User: What is the target?

Expert: It is thiosulfate sulfurtransferase from a Candidatus Thermofonsia Clade 3 bacterium, possibly a single domain of it.

User: Here is the target sequence: MRTGDQVMAALGAPVKLVDVRSPQEFSGEQSRAKRFGHIPGAVNVPRASLVAPDGTLLPPEALREKFAQVGIDGRAPEIVTYCNAGVSASFGLLALRVAGFANSAVYDGSWKDWGNDDRRPIA

And the starting 74-residue minibinder: QNFRPPFLLPPDDQPDGKPRILAPIEKNGKIWVIETDIESDDPREVKLYEENGELVIQLKGTDEEHRLPLKNLQ

In silico complex, binder last:
Amino acid sequence: MRTGDQVMAALGAPVKLVDVRSPQEFSGEQSRAKRFGHIPGAVNVPRASLVAPDGTLLPPEALREKFAQVGIDGRAPEIVTYCNAGVSASFGLLALRVAGFANSAVYDGSWKDWGNDDRRPIA
Amino acid sequence: QNFRPPFLLPPDDQPDGKPRILAPIEKNGKIWVIETDIESDDPREVKLYEENGELVIQLKGTDEEHRLPLKNLQ
Repeated sequence: MRTGDQVMAALGAPVKLVDVRSPQEFSGEQSRAKRFGHIPGAVNVPRASLVAPDGTLLPPEALREKFAQVGIDGRAPEIVTYCNAGVSASFGLLALRVAGFANSAVYDGSWKDWGNDDRRPIA
Repeated sequence: QNFRPPFLLPPDDQPDGKPRILAPIEKNGKIWVIETDIESDDPREVKLYEENGELVIQLKGTDEEHRLPLKNLQ
């Protein structure tokens, strides 16, 4: 689990941030917080893209392909995922762990914490 | 079958604006993502078990539950 201060300190470090919010939230067209956008350097892997039409989580190989499409692969030293809230971000953690990314964690505060703190940078 | 910790779908992702419990279940080499109508803001207040060929997702200490036949998770 990661705090907002830990994520802030990791900006520009070899840590991969995975935003599992909708594309509209990632782009800044919508927001559940005061401000619009995403954490600088984050990549978007929407939660809905991780589930097959039959209601199952994609198999490990397909998950790895989804993550590779956004630059997340076996060379990533640490991966931190977030959503609007930490309990929702745990879905992204499940997908990362099933894909085989053992060095992965949740930003517990997520966008509700980051987007409501005017001192935090936004992309 | 492996019952994994349930998650919360936040209110803003729901048509009626209410939080929902989402339950991931590993069965037959797949992870099924079961969305429920259980209203809770704490997924740890939910228990998962099997009864008479059904998966039961129940809010602890209440009669509020979601049931489905395990045969549907093929």

Where does it sit?

Expert: Its strands lie against the target's helical residues Val87, Ser88, Ser90, Phe91 and Leu94 and the Gly55–Leu57 loop, with further contacts to Arg32 and Arg47. All structures and binding effects here are computed with a model, not measured.

User: Does the binder with Leu9→Phe and Glu35→Met retain, exceed or fall short of the starting design's binding?

Expert: It is predicted to fall short. Binder Leu9 rests against target Arg47, which Glu35 only grazes. The variant has no reliable placement, and the two mutations' effects cannot be separated here.

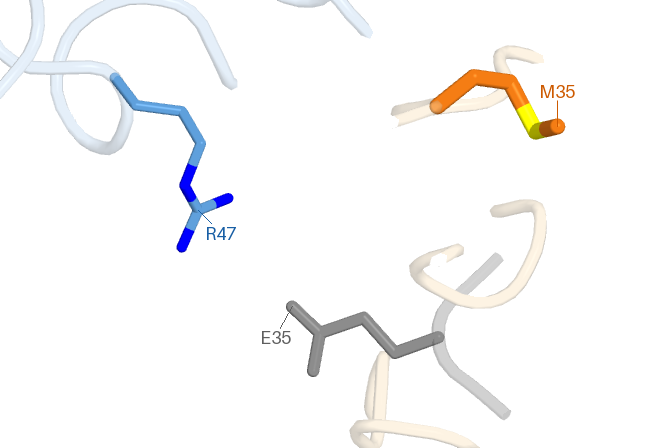
Glu35→Met overlaid on the earlier pose near target Arg47, with the old side chain gray, the new one orange and target residues blue. The close-ups each come from a single predicted structure, whose polar contacts are dashed; only those that persist from model to model count as bonds in the text.

User: Do Leu22→Ala and Ile31→Leu strengthen binding?

Expert: No, predicted binding weakens, and the pose becomes uncertain. Originally, binder Leu22 meets target Phe91, while Ile31 lies against target Leu57 and hydrogen-bonds to it, backbone to backbone. Shrinking one side chain or reshaping the other could loosen this hydrophobic fit.

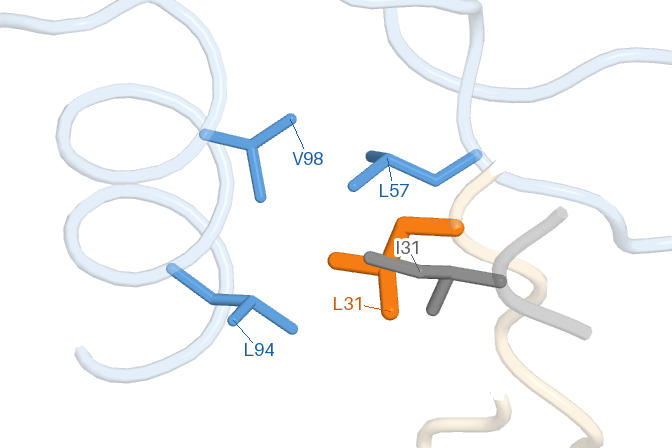
Ile31→Leu with target Leu57, Leu94 and Val98.

User: Rank Lys30→Met against the current lead, still the starting design.

Expert: The lead is predicted to bind more strongly. Its Lys30 leans on target Thr56, whereas the variant cannot be placed with confidence. Methionine is similarly long but neutral, so the charge may matter, perhaps because target Asp54 is nearby.

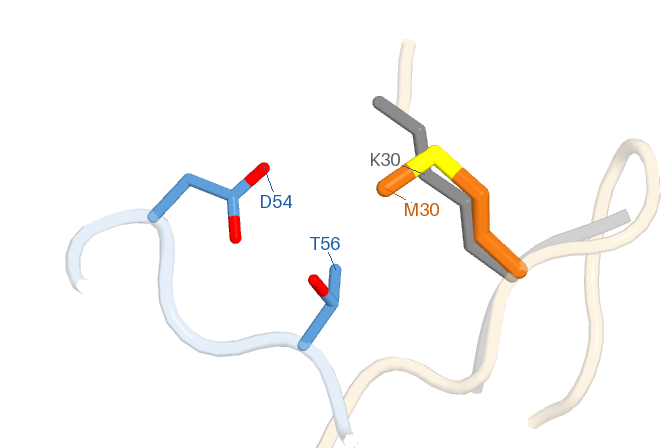
Lys30→Met overlaid on the earlier pose, with target Asp54 and Thr56.

User: Does Ile31→Val retain, exceed or fall short of the lead's binding?

Expert: It falls short in the prediction, with no dependable pose. Valine keeps isoleucine's branching and could make the same backbone bond, but is a carbon smaller. The contact with target Leu57 may need isoleucine's full shape.

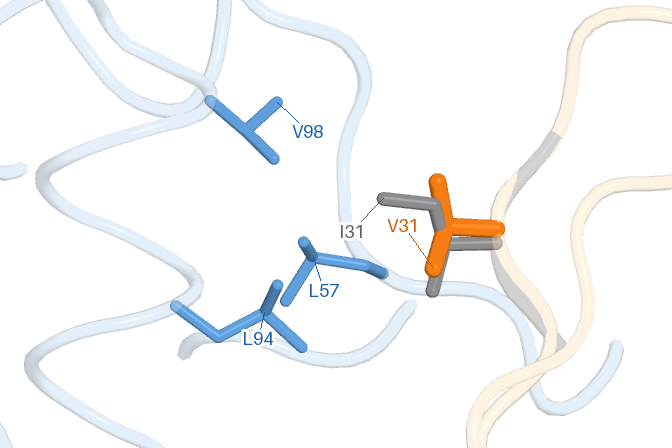
Ile31→Val with target Leu57, Leu94 and Val98.

User: Does Leu9→Phe alone strengthen binding?

Expert: No, predicted binding stays about the same. Phenylalanine meets target Arg47 as leucine does. Binder Asp13 moves its salt bridge from target Arg32 to Arg47, and binder Val33 reaches target Val51, without net benefit. The earlier paired loss therefore points to Glu35→Met or the combination.

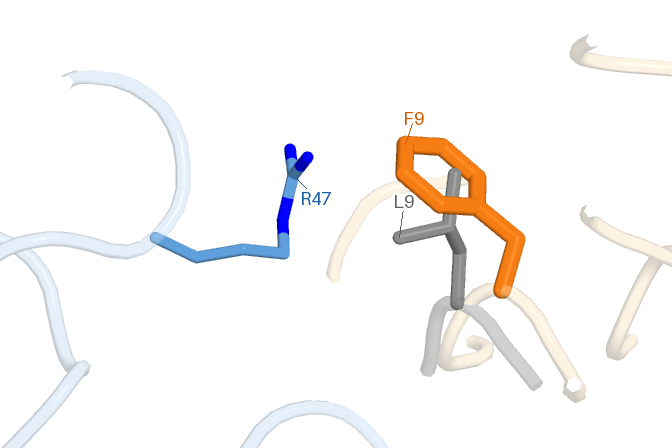
Leu9→Phe beside target Arg47.

User: How does Leu9→Val rank against the lead?

Expert: They look equivalent in the model. The shorter valine has no lasting contact with the target, so leucine's touch on target Arg47 seems to contribute little. The starting design remains the lead.

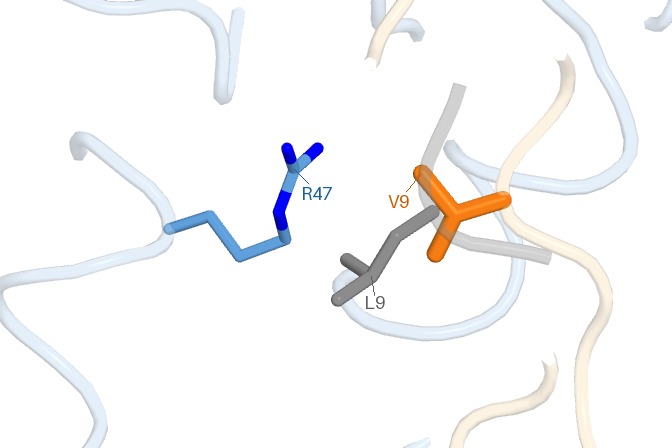
Leu9→Val beside target Arg47.

User: Do Asp12→Leu and Lys30→Phe together retain, exceed or fall short of its binding?

Expert: They are expected to fall short, and the pose is unresolved. Binder Asp12 forms a salt bridge and a backbone hydrogen bond with target Arg32, and leucine cannot supply that charge. Phenylalanine also replaces the lysine beside target Thr56, so either could be responsible.

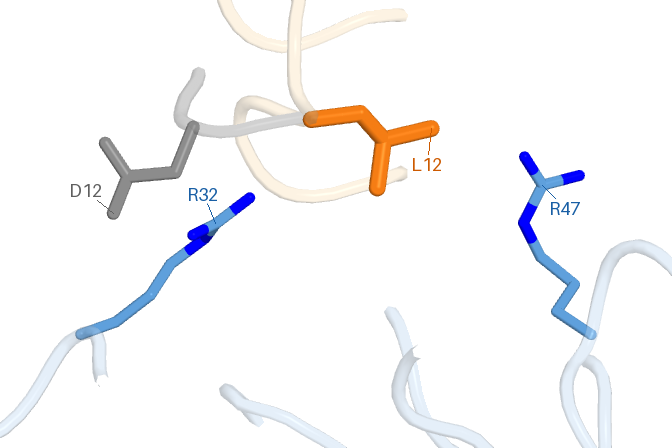
Asp12→Leu overlaid on the earlier pose, with target Arg32 and Arg47.

User: Do Phe7→Leu, Leu8→Val and Ile31→Thr strengthen binding?

Expert: No, modelled binding gets weaker, without a trustworthy pose. In the lead, Phe7 covers target Ser90, Phe91 and Leu94, while Leu8 touches target Val87 and bonds through its backbone to Ser88. All three replacements remove hydrophobic bulk, and threonine brings a polar group to the position facing target Leu57.

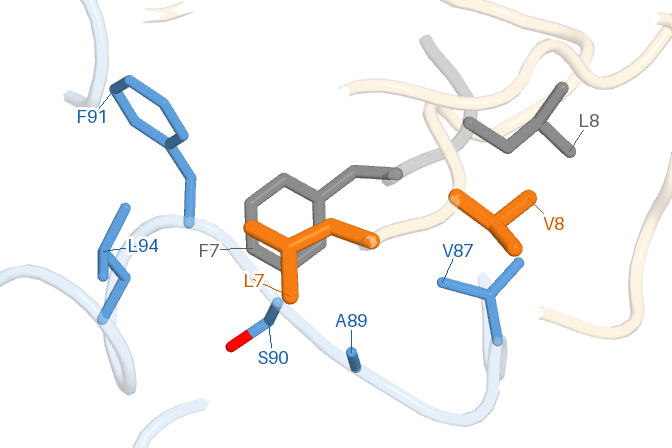
Phe7→Leu and Leu8→Val with target Val87, Ser90, Phe91 and Leu94.

User: Rank Asp12→Phe, Asp13→Tyr and Val33→Ala against the lead.

Expert: The prediction favors the lead and leaves the variant's placement in doubt. Both aspartates form salt bridges with target Arg32, which aromatic rings cannot replace. Alanine also offers less surface than binder Val33 does to target Leu57 and Phe91. Any of these might contribute.

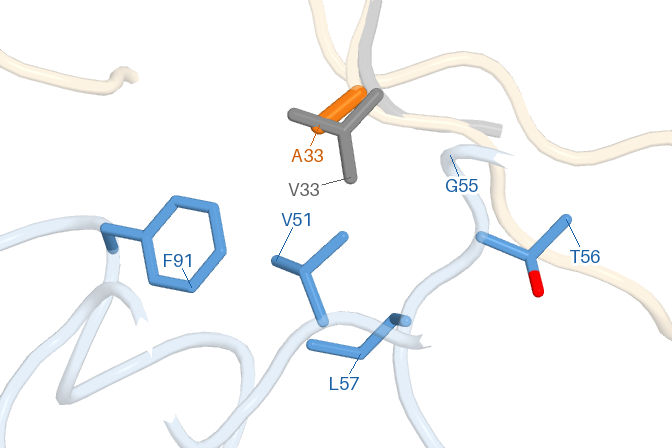
Val33→Ala overlaid on the earlier pose, with target Gly55, Leu57 and Phe91.

User: With Phe7→Tyr, Ile31→Trp and Trp32→Asn, does binding hold, rise or fall?

Expert: It is predicted to fall, and no clear pose emerges. Tryptophan may crowd target Leu57, and asparagine has much less surface than binder Trp32 to lay against target Thr56. The effect of the tyrosine near target Leu94 cannot be picked out.

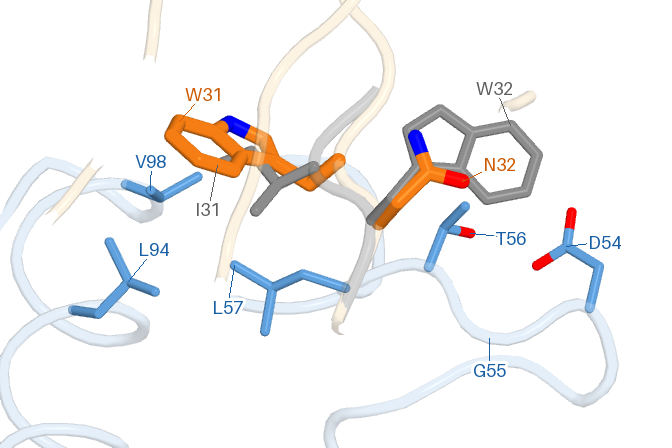
Ile31→Trp and Trp32→Asn overlaid on the earlier pose, with target Thr56 and Leu57.

User: Do Asp13→Glu and Pro24→Ile strengthen binding?

Expert: Yes, predicted binding strengthens, making this the current lead. Binder Glu13 keeps the salt bridge to target Arg32, adds a hydrogen bond to Ser88 and loses aspartate's unfavorable closeness to target Glu25. Binder Ile24 meets target Phe91 where proline met Leu94, and binder Val33 gains target Val51. Better charge placement and hydrophobic contact could both help.

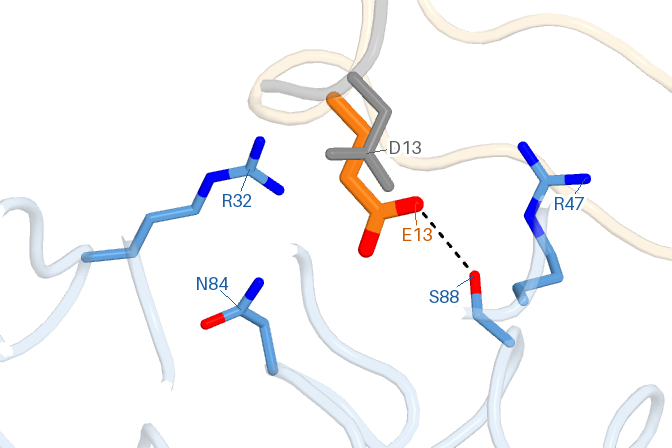
Asp13→Glu with target Arg32, Arg47 and Ser88.

User: Which binds more strongly, Pro11→Ala or this lead?

Expert: The variant appears stronger in the model and becomes the lead. Neither side chain keeps steady contact with the target, so contacts do not explain it. Removing proline's ring might let the binder's strand settle differently.

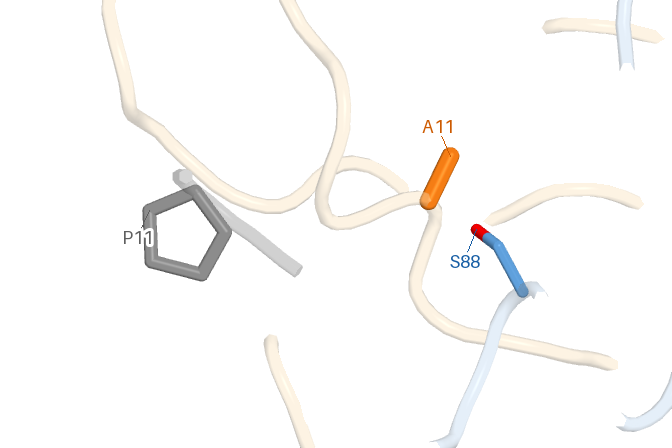
Pro11→Ala near target Ser88, with the old binder overlaid on the new pose.

User: Does Lys30→Glu retain, exceed or fall short of the lead's binding?

Expert: It falls far short in the prediction, with no credible pose. The lysine against target Thr56 becomes an acid, which target Asp54 might repel. Together with the losses in designs carrying methionine or phenylalanine there, this suggests a preference for positive charge.

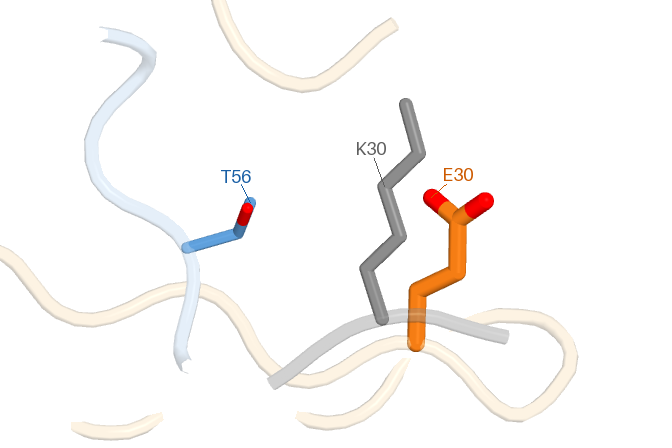
Lys30→Glu overlaid on the earlier pose, beside target Thr56.

User: Does Ile24→Val strengthen binding?

Expert: No, computed binding stays about the same. Valine still reaches target Phe91, so either branched hydrophobic side chain seems adequate. The lead keeps isoleucine.

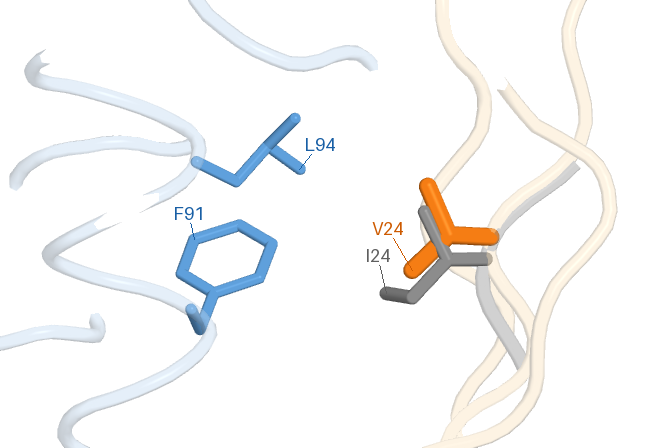
Ile24→Val with target Phe91 and Leu94.

User: Rank Phe7→Tyr alone against the lead.

Expert: The variant is predicted to be stronger and takes over as lead. Both rings rest on target Leu94, but binder Phe3 now also contacts target Leu94 and Arg97, so the benefit may be indirect. The earlier loss with this tyrosine probably reflects its companion mutations, although the background differs too.

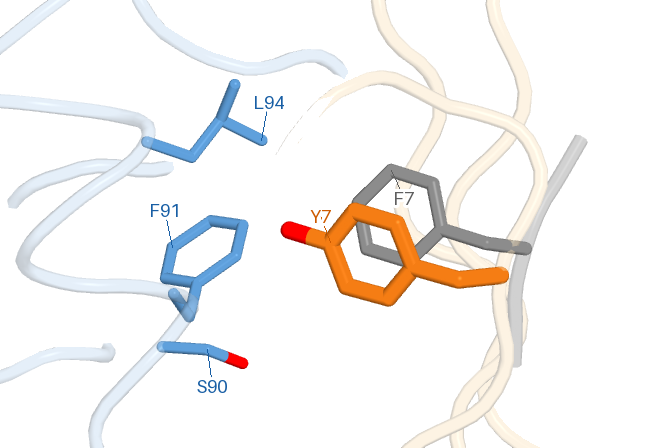
Phe7→Tyr with target Ser90, Phe91 and Leu94.

User: Do Glu13→Asp, Gln14→Phe and Leu22→Phe retain, exceed or fall short of that binding?

Expert: They are predicted to exceed it, and all three carry forward. In the preceding lead, Glu13 only skims target Arg32, whereas Asp13 forms a salt bridge with target Arg47. Binder position 22 switches from Arg47 to target Phe91, a natural partner for an aromatic ring. Binder position 14 stays peripheral.

Binder Leu9 also gains target Ser90, and Ala11 gains target Arg47 and Phe91. No single mutation can be credited.

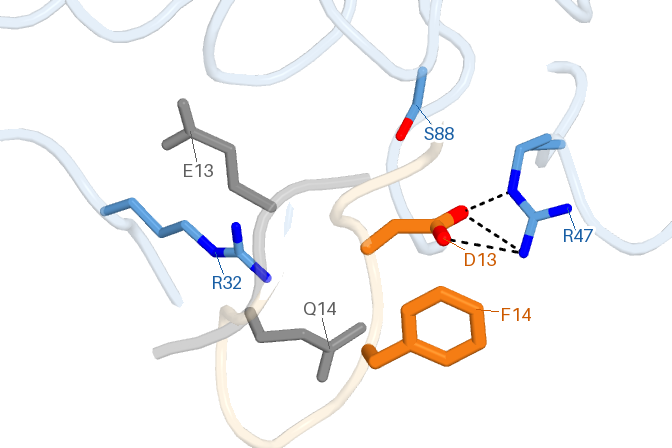
Glu13→Asp and Gln14→Phe with target Arg32, Arg47 and Ser88, the old binder overlaid on the new pose.

User: Do Tyr7→Phe, Pro10→Glu and Pro15→Glu strengthen binding?

Expert: No, predicted binding weakens and the pose shifts. Binder position 7 loses its faint touch on target Leu94. Glu10 gives up proline's contact with target Val87 and just brushes Ser88, while Glu15, replacing a proline with no steady contact, grazes target Arg32.

Binder Phe3, Ala11 and Asp12 also lose target Arg97, Phe91 and Val87, respectively. An acid may suit the hydrophobic Val87 poorly, though that mutation is not isolated.

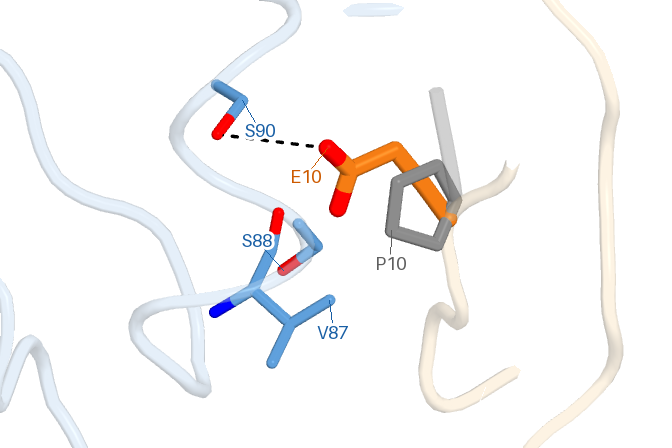
Pro10→Glu with target Val87, Ser88 and Ser90.

User: Rank Phe3→Tyr against the lead.

Expert: The lead is expected to bind more strongly. Its Phe3 sits against target Leu93 and Arg97, while tyrosine keeps Arg97 but trades Leu93 for Leu94. The added hydroxyl may push the ring out of its better position.

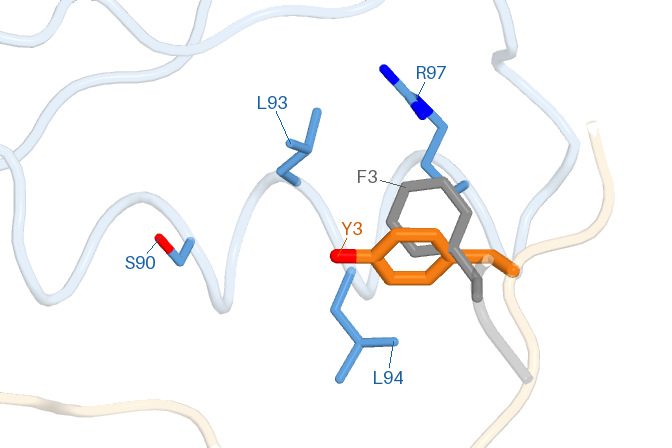
Phe3→Tyr with target Leu93, Leu94 and Arg97.

User: Do Asp12→Ser and Asn52→Asp retain, exceed or fall short of the lead's binding?

Expert: They are predicted to fall far short. Binder Ser12 keeps the backbone bonds to target Arg32 and Ser88 and the contact with Val87, but loses aspartate's side-chain hydrogen bond to Ser88. Binder Phe3 loses target Arg97, and Ala11 loses target Arg47. Binder position 52 has no steady target contact either way, making Asp12→Ser the likelier cause, though an indirect effect of Asp52 is possible.

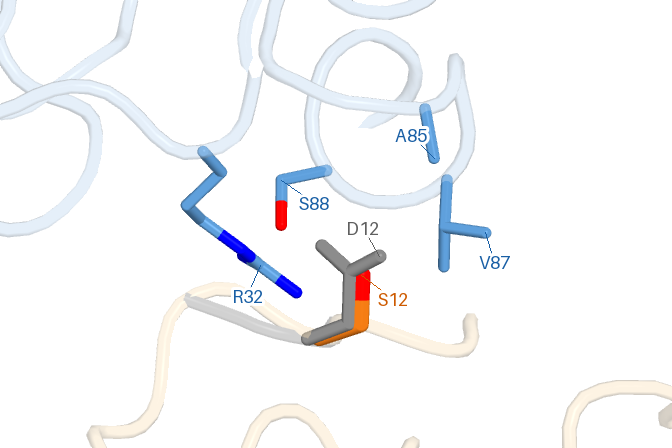
Asp12→Ser with target Arg32, Ala85, Val87 and Ser88.

User: Which design is best overall?

Expert: The one that differs from the start by Phe7→Tyr, Pro11→Ala, Gln14→Phe, Leu22→Phe and Pro24→Ile, with position 13 back at aspartate. It is predicted to bind far better than the starting design, and its interface is modelled with confidence.

Its sequence is: QNFRPPYLLPADDFPDGKPRIFAIIEKNGKIWVIETDIESDDPREVKLYEENGELVIQLKGTDEEHRLPLKNLQ

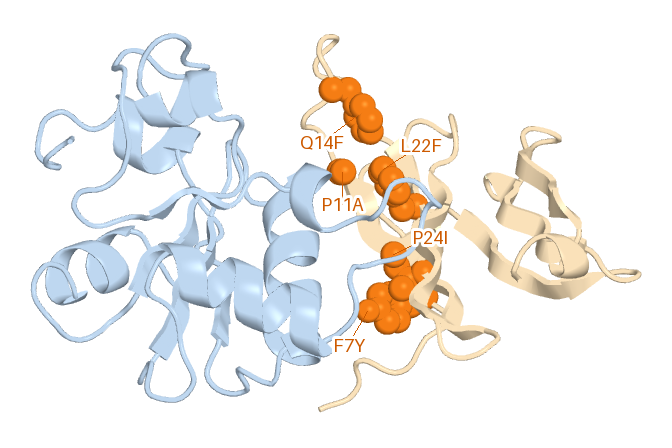
The final complex, with the target pale blue, the binder pale orange and side chains that differ from the start as orange spheres.

User: What does this target want from a binder?

Expert: The predictions favor hydrophobic side chains around target Phe91, supplied by binder Leu9, Ala11, Phe22, Ile24 and Val33, with Pro10 against target Val87 and Phe3 against target Leu93 and Arg97. Tyrosine is preferred at binder position 7. Position 24 tolerates valine, and position 9 tolerates valine or phenylalanine in the starting design.

They also favor a binder strand paired with the target's loop, through backbone bonds from Ile31 to target Leu57 and from Val33 to target Gly55, with binder Lys30 and Trp32 against target Thr56. At the polar edge, they favor binder Asp12 bonding to target Arg32 and Ser88, and an acid at position 13 within reach of a target arginine.

The clearest things to avoid, by these predictions, are removing or reversing the charge of binder Lys30, shortening Ile31 and adding a hydroxyl to Phe3. Replacing Asp12 or Pro10 also looks risky, though that evidence comes only from combined mutations.